# Designing an antibody Fv against a Desulfovermiculus universal stress protein

A glutamate, set on a helix right beside an arginine, was the landmark of this site on the universal stress protein from Desulfovermiculus. A second helix and several loops made up most of the surrounding surface.

Target sequence: MESADLSIRGERILVALDGSAPSNQALERAISLAKKCEKCRGKIFLIRVLEMSGQEDEGAEGQNRLVEDMKKNLGQIEQEVKKQGLECESTVYTGPQIAPLIVQEAKDKDIDIIAMGTHGWTGETAIVAMGSVARKVLCTSPCPVLIIPPNISEQKQAECTRS

Starting Fv: VH: EVQLVESGGGLVQPGKSLKLSCEASGFDEDVYQDHWVRQAPGRGLESVAYISVLDVIIKYADAVKGRFTVSRDNAKNLLFLQMNILKSEDTAMYYCARQIDYQLYWGQGTMVTVSS VL: DIQMTQSPSSLPASLGDRVTINCQASQDIGGYLNWYQQKPGKAPKLLIYYASNLADGVPSRFSGSGSGRDSSFTISSLESEDIGSYYCQQSLQDLLTFGPGTKLEIK

Backbone model:
Amino acid sequence: MESADLSIRGERILVALDGSAPSNQALERAISLAKKCEKCRGKIFLIRVLEMSGQEDEGAEGQNRLVEDMKKNLGQIEQEVKKQGLECESTVYTGPQIAPLIVQEAKDKDIDIIAMGTHGWTGETAIVAMGSVARKVLCTSPCPVLIIPPNISEQKQAECTRS
Amino acid sequence: EVQLVESGGGLVQPGKSLKLSCEASGFDEDVYQDHWVRQAPGRGLESVAYISVLDVIIKYADAVKGRFTVSRDNAKNLLFLQMNILKSEDTAMYYCARQIDYQLYWGQGTMVTVSS
Amino acid sequence: DIQMTQSPSSLPASLGDRVTINCQASQDIGGYLNWYQQKPGKAPKLLIYYASNLADGVPSRFSGSGSGRDSSFTISSLESEDIGSYYCQQSLQDLLTFGPGTKLEIK
């Protein structure tokens, strides 16, 4: 085991997950990127934020169950990432503002790249919140952000570039 | 030139098992997602299972959870669907499909008939 | 968990007609919605992706619009080769969900 001898630091990538296909695709891209360095060992950091919709009376037990379900799901994903030969850790946060929590985690963990989708699925009912989160993360991120856009054909992307 | 070819369908009795295979060829991409989608005769399309390229994310339709298992052998470019405890409502044409970006590439399908 | 509905289920139309098919999702899916055409005995063919983008090689008489929960698909002038079944499909979740389909027939 020569992990102590690796002088070249691998990529530290924070993946913001919300259960949507775009966020899971961001994870797949992050894993691929982290594996490109043969001489170094990348690390994947998984973050899931449960947005609190104010001071609702839905009860602490309901929110605790959601958090525990998210932790179980992230734990399963964490194990699959480790099977790819990467270090991985995961964190679930709750809070009123998703983007600041993602940005702060990136600072606290010395993240090289944040990976996320452009649109997403929010817990409990709403699907759209990650679009605005992605925009806010881009404006305040301490590091580069890898955004997985809505799927667009290569031909359509080339036309947009030319015009 | 890209191709997906399903095999393993047939007539089986309720409660029995069947394993479907899908052979992928001609694909260059290293990031994709694979699907099993079924279509009962005269009915619409129903997604059955999902597996990401690294097997990190796997999902099943509620109707088949606990009975079906999707898996892959990347060295042989094979995708599998193990179907256990088959029911008459599982009778359908089963397609494998590979998703690359927005596009799904489909096989021609293999028919599974569950009848006593 | 996302359920899709379509209307109408069957649509007889004449050549040259403007044809519109509607799709509803049980939840807000943003623009993560595709439209497929399926001919009998064939695999589905993608026509529209991300609500309004025309797939490669698809004629410009096809179009899509909508966002959130409600989307529509339009053929501006029906041609004989457009006969078949049409499905909407959400792409926000990993496990895809298709609408029940609309059978388009020439009367």

All structures and binding outcomes here were predictions, with no measured affinities behind them. Numbering runs sequentially along each chain, not by an antibody scheme. Binder residues carry VH or VL, and all others belong to the target.

At the start, CDR-H2 lay against that glutamate, E28, and reached across to the second helix. CDR-H1 met target R29, while VL covered target A21, N24 and the loops around H119 and P150. Each round mutated the parent, meaning the best design so far.

## CDR-H2 and the flanking loops

Round 1 combined VH V56->D, VH D101->H and VL Y50->V. VH V56 had rested against target I31 and E80, VH D101 had grazed R29, and VL Y50 had leaned on P150. Predicted affinity fell sharply, and the parent was kept. No reliable pose emerged, so the cause was uncertain, though an aspartate would plausibly sit badly between a hydrophobic side chain and a glutamate.

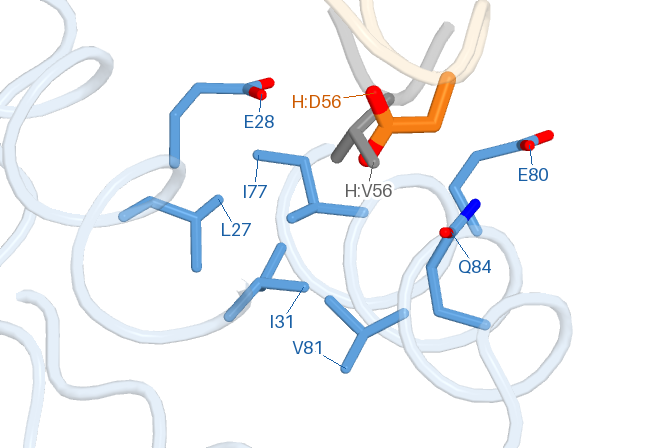
VH V56->D overlaid on the parent's pose, with the old side chain gray, the new one orange and target residues including I31, E80 and V81 blue. Each close-up shows one of several predicted models, with close polar atoms joined by dashes; a bond that most other predictions lack is treated as absent in the text.

Round 2 made just VH V53->S, at a CDR-H2 valine that only brushed target E28. The result was a predicted gain, and this became the parent. The serine hydrogen-bonded to E28 through both backbone and side chain, which apparently outweighed a lost hydrogen bond between VL Y49 and target S153. A small hydroxyl can donate to a carboxylate, whereas valine's methyl groups cannot.

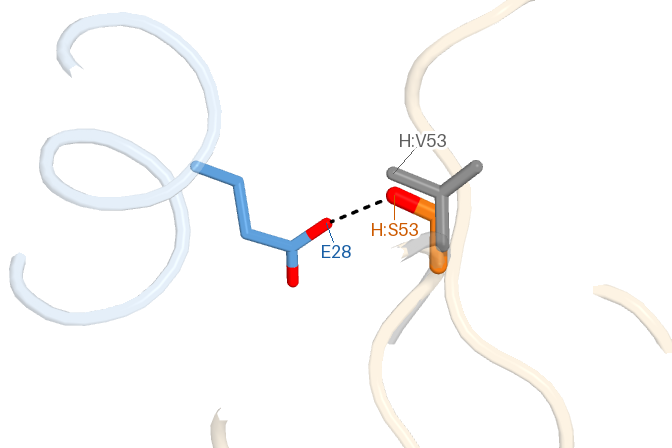
VH V53->S beside target E28.

## CDR-L3 and CDR-L2

Round 3 tried VL Q93->E, where the glutamine made only glancing contact with target A21. It was predicted to be neutral and was not kept. The glutamate was just as peripheral, which probably left its charge little to act on.

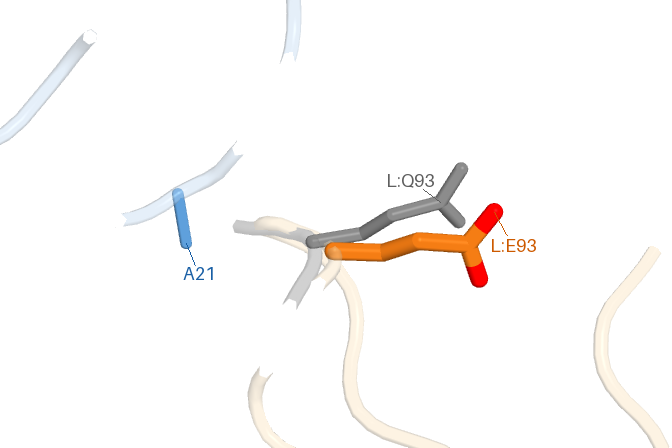
VL Q93->E next to target A21.

Round 4 brought together VH S52->K, VL Y50->W and VL Q93->V. The old residues had sat against target E28, against P150 and loosely near A21, respectively. A large predicted loss followed, and the complex could not be placed with confidence. Lysine beside a glutamate sounds attractive, but both it and the tryptophan added bulk at existing contacts, so crowding was one possible cause.

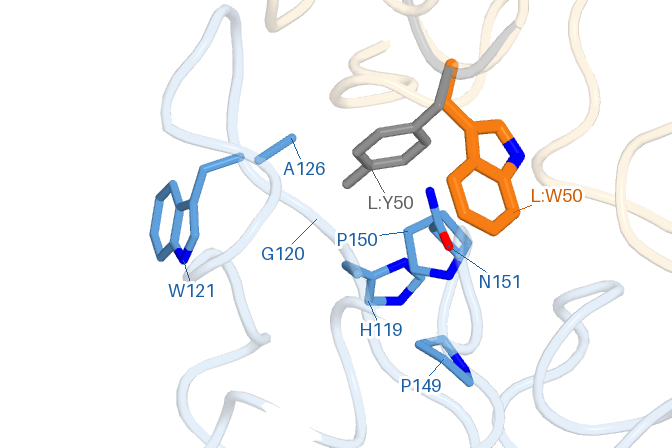
VL Y50->W superimposed on the parent's pose, near target H119, W121, P149 and P150.

## CDR-H1 and the target's E28 helix

Round 5 paired VH V31->R with VL D94->L. The valine had lain across target E28 and R29, and the aspartate had hydrogen-bonded to N24. The pair was predicted to be strongly deleterious, with no dependable pose. Leucine could not make that side-chain bond, and the arginine may have been repelled by target R29.

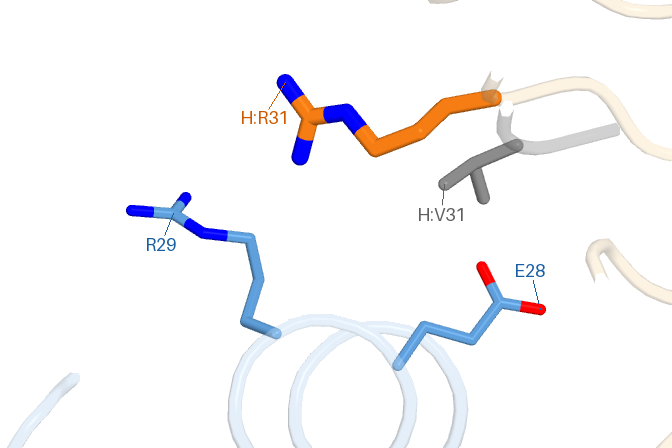
VH V31->R with target E28 and R29.

In round 6 the mutations were VH V31->Y, VL L92->N and VL D94->N. Besides the same contacts with target E28, R29 and N24, this involved a main-chain hydrogen bond between VL L92 and target A21. Again predicted affinity dropped steeply, leaving the binding mode unresolved. The tyrosine may have been too large, or target N24 may have preferred a charged partner.

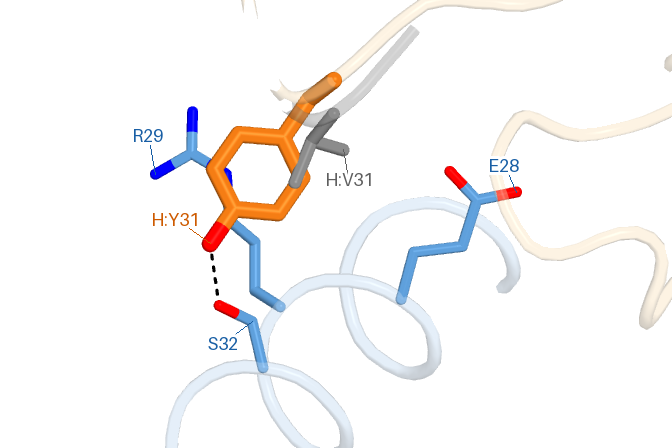
VH V31->Y alongside target E28, R29 and S32.

Round 7 introduced VH V31->T, VH V56->R and VL S91->E. In the parent, VH V31 touched target E28 and R29, VH V56 touched E80, and VL S91 skimmed A21. The predicted loss was large, and there was no trustworthy structure to inspect. Two nonpolar contacts had turned polar at once, and any attraction between the arginine and target E80 was evidently not enough to rescue the set.

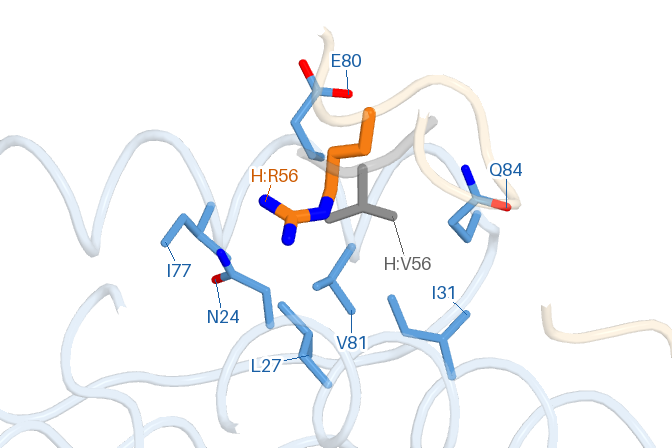
VH V56->R among target L27, I31, I77, E80 and V81.

## The VL rim and the VH loops

Round 8 tested VH S52->Y, VL G31->D and VL S52->L. Only VH S52, against target E28, had held a steady contact. Predicted affinity fell far below the parent's, and no clear pose was found. An aromatic ring may not have fitted where the small VH serine sat, although the VL mutations could also have contributed.

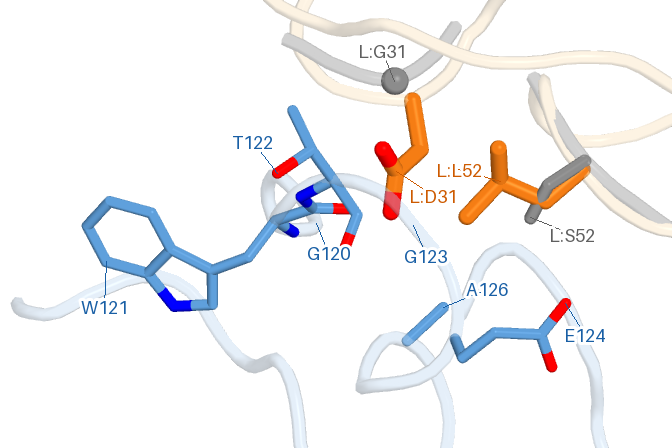
VL G31->D and VL S52->L placed on the parent's pose, by target G120, W121, T122 and E124.

Round 9 made VH D101->L, VL Y50->T and VL S52->K. The aspartate had been marginally in touch with target R29, the tyrosine had rested on P150, and the serine had no regular partner. Predicted affinity was about unchanged, so the parent stayed. In a shifted pose, the leucine met target R29 and P150, the threonine made no lasting contact, and the lysine grazed G123. VH D30 also gained a salt bridge to target K36. New contacts seem to have offset the missing ring.

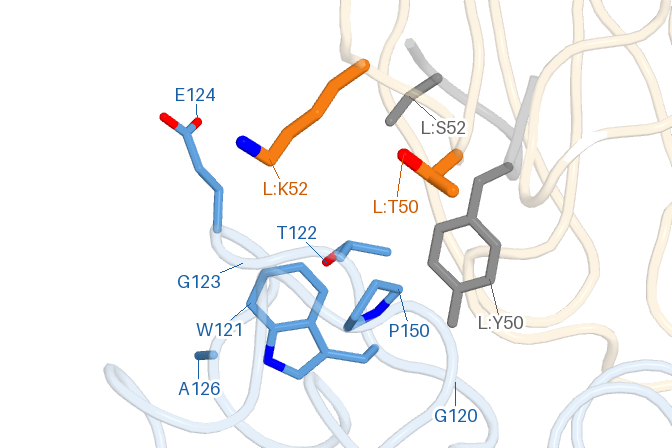
VL Y50->T and VL S52->K near target W121, G123 and P150.

Round 10 joined VH D101->M, at the light contact with target R29, to VL L92->V, at the main-chain bond with A21. This was predicted to be deleterious. The methionine found no stable partner, while the valine preserved the bond. Removing a negative charge near target R29 might have mattered, but round 9 had tolerated that, so the contacts gave no clear explanation.

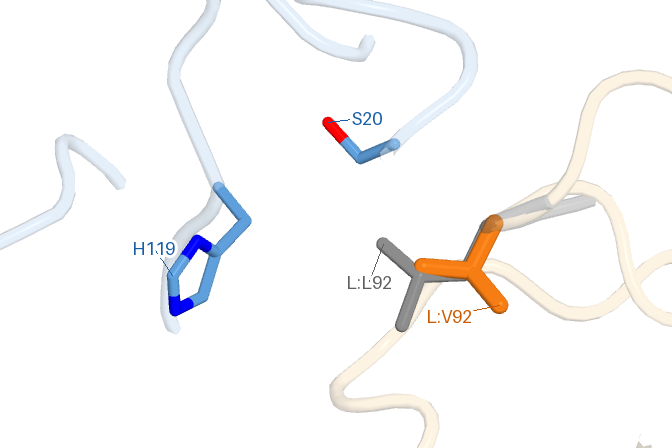
VL L92->V with target S20 and H119.

Round 11 combined the reversion VH S53->V with VH V56->T. The serine had hydrogen-bonded to target E28, and the valine had lain against E80. A heavy predicted loss resulted, without a credible pose. Undoing round 2 probably explained part of it, and placing a hydroxyl at VH position 56 may have added to the cost.

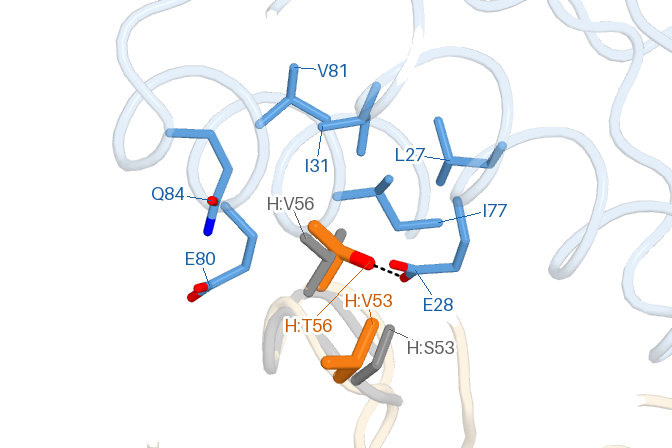
VH V56->T and VH S53->V facing target E28, I31 and E80.

Round 12 made VL G31->F and VL L92->N. The glycine had no consistent target contact, and the leucine had bonded to A21 through its backbone. Predicted affinity rose greatly, and both mutations were carried forward. The phenylalanine settled on target P149 and I152, and the asparagine kept the backbone bond. VL Y32 also reached target P149, and VL Y50 moved there from P150. Covering this nonpolar patch with a ring was the likeliest reason, though neither mutation was tested alone.

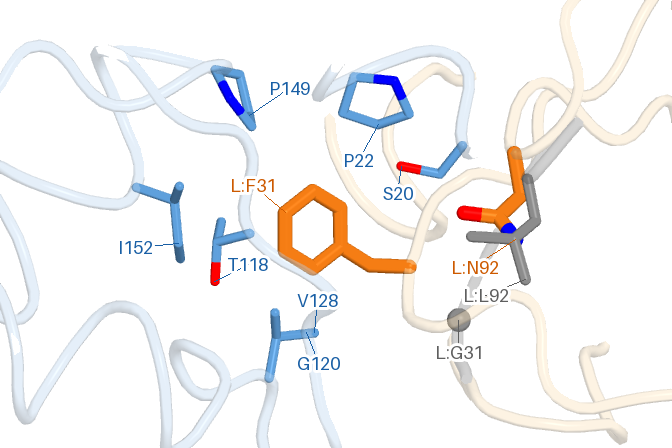
VL L92->N and VL G31->F with target S20, P22, P149 and I152.

## CDR-H2 across the two helices

Round 13 changed three CDR-H2 residues: VH S52->D, VH D55->P and VH V56->I. The serine had touched target E28, the aspartate had just reached E80, and the valine had pressed on E80. The set was predicted to be beneficial and became the parent. The isoleucine spanned target I31, E80 and V81, while the proline only skirted E80 and Q84. VH D52 sat close to the like charge of target E28, normally a penalty. Better hydrophobic filling between the helices, perhaps with a loop stiffened by proline, may have paid for it.

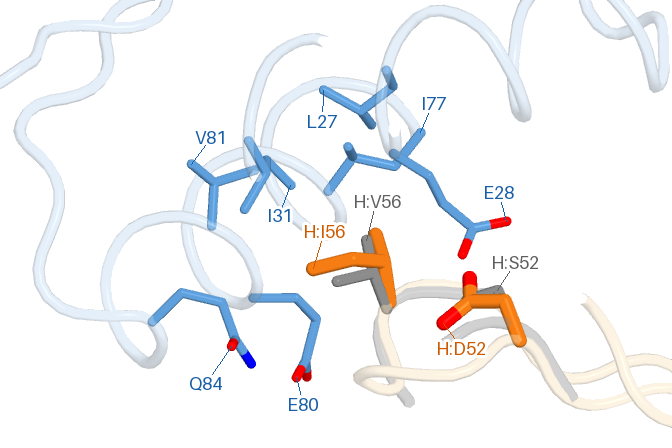
VH V56->I and VH S52->D against target E28, I31, E80 and V81.

Round 14 paired VH D52->E with VL N53->F. The aspartate had abutted target E28, and the asparagine had no persistent contact. The outcome was a large predicted loss with an undetermined pose. A longer acid may have pushed its charge closer to target E28, but an effect of the phenylalanine could not be excluded.

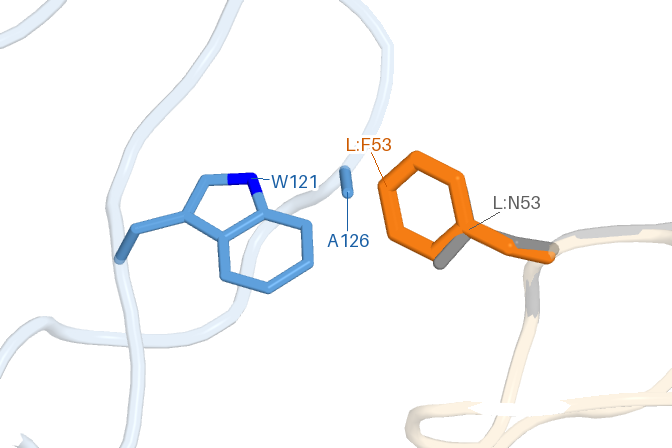
VL N53->F mapped onto the parent's pose, near target W121 and A126.

Round 15 tried VH D52->N, VH S53->V and VL S52->D. Both VH residues had contacted target E28, the serine by a hydrogen bond, while the VL serine had no steady partner. Predicted affinity fell. The asparagine did hydrogen-bond to target E28, but the valine only brushed Q84, and the new VL aspartate stayed unengaged. VH I56 also lost its hold on target I31 and E80. Relieving the repulsion apparently could not make up for the missing serine bond and looser packing.

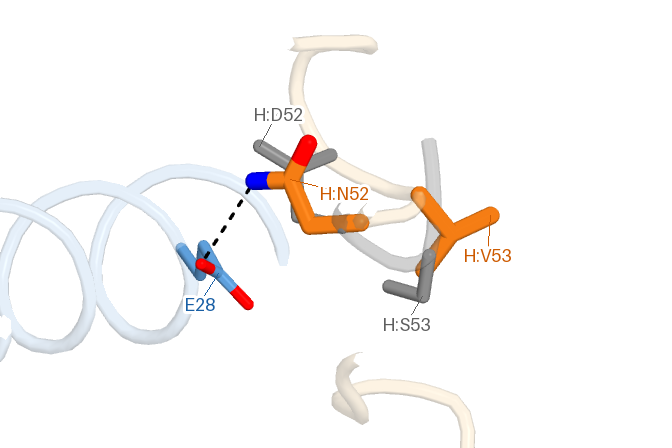
VH D52->N and VH S53->V around target E28.

## CDR-L1 and CDR-L3

Round 16 made VH S53->H, VL F31->Q and VL Y32->S. The serine had bonded to target E28. VL F31 had covered target H119, G120, P149 and I152, while VL Y32 had lain on P22, T118 and H119 and bonded to the backbones of T118 and I148. The combination gave a predicted loss. The histidine kept a hydrogen bond to target E28, but the glutamine merely grazed V128 and the new serine had no stable contact. Losing the two rings was therefore the more likely cause.

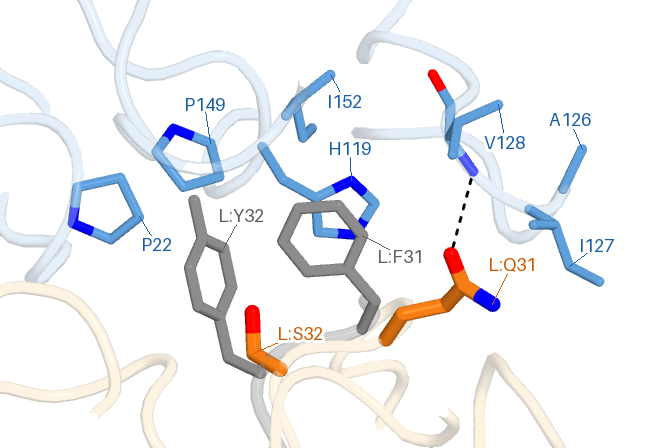
VL F31->Q and VL Y32->S with target P22, H119, V128, P149 and I152.

Round 17 tested VL Q93->A alone, at the faint contact with target A21. Predicted affinity held about level, and the parent was retained. Alanine touched A21 just as lightly, and VL F31 lost its packing against target H119 at no evident cost. As in round 3, the glutamine side chain seemed to contribute little.

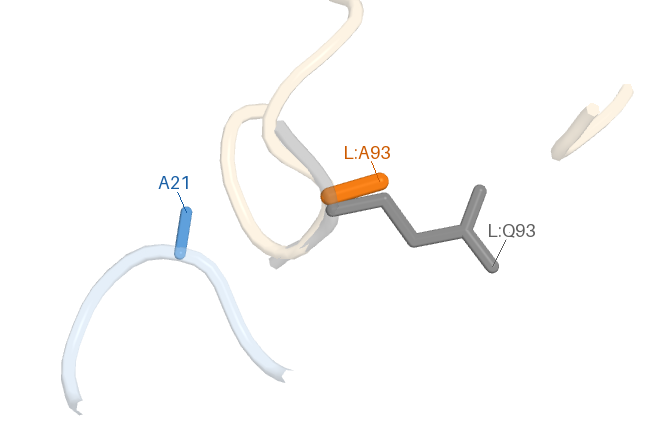
VL Q93->A beside target A21.

## The whole interface

The best design came from round 13, with a large predicted gain over the start. It carried VH S52->D, VH V53->S, VH D55->P, VH V56->I, VL G31->F and VL L92->N.

Final Fv: VH: EVQLVESGGGLVQPGKSLKLSCEASGFDEDVYQDHWVRQAPGRGLESVAYIDSLPIIIKYADAVKGRFTVSRDNAKNLLFLQMNILKSEDTAMYYCARQIDYQLYWGQGTMVTVSS VL: DIQMTQSPSSLPASLGDRVTINCQASQDIGFYLNWYQQKPGKAPKLLIYYASNLADGVPSRFSGSGSGRDSSFTISSLESEDIGSYYCQQSNQDLLTFGPGTKLEIK

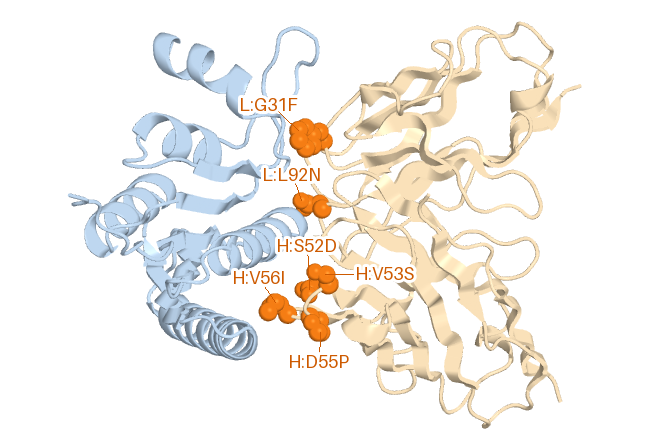
The whole final complex, with the target pale blue, the binder pale orange and side chains that differ from the start as orange spheres.

The predictions favored hydrogen-bond donors around target E28, supplied by VH Q33 and VH S53, and the serine was the only gain traced to a single mutation. Between the helices they favored aliphatic side chains, with VH L54 on target I31 and Q84 and VH I56 on I31, E80 and V81. Over the target loops around H119 and P149 they favored aromatic rings at VL positions 31 and 32. Polar contacts completed the modelled interface: VH D30 with target S32, VH D101 with R29, VL N92 with A21 and H119, and VL D94 with N24.

The warnings were less certain, because every predicted loss involved several mutations. On that evidence, the predictions favored keeping VH V31 and VL D94, avoiding long or bulky residues at VH position 52, and avoiding polar or charged ones at VH position 56. VL position 93 was more permissive, accepting glutamate or alanine with little predicted change.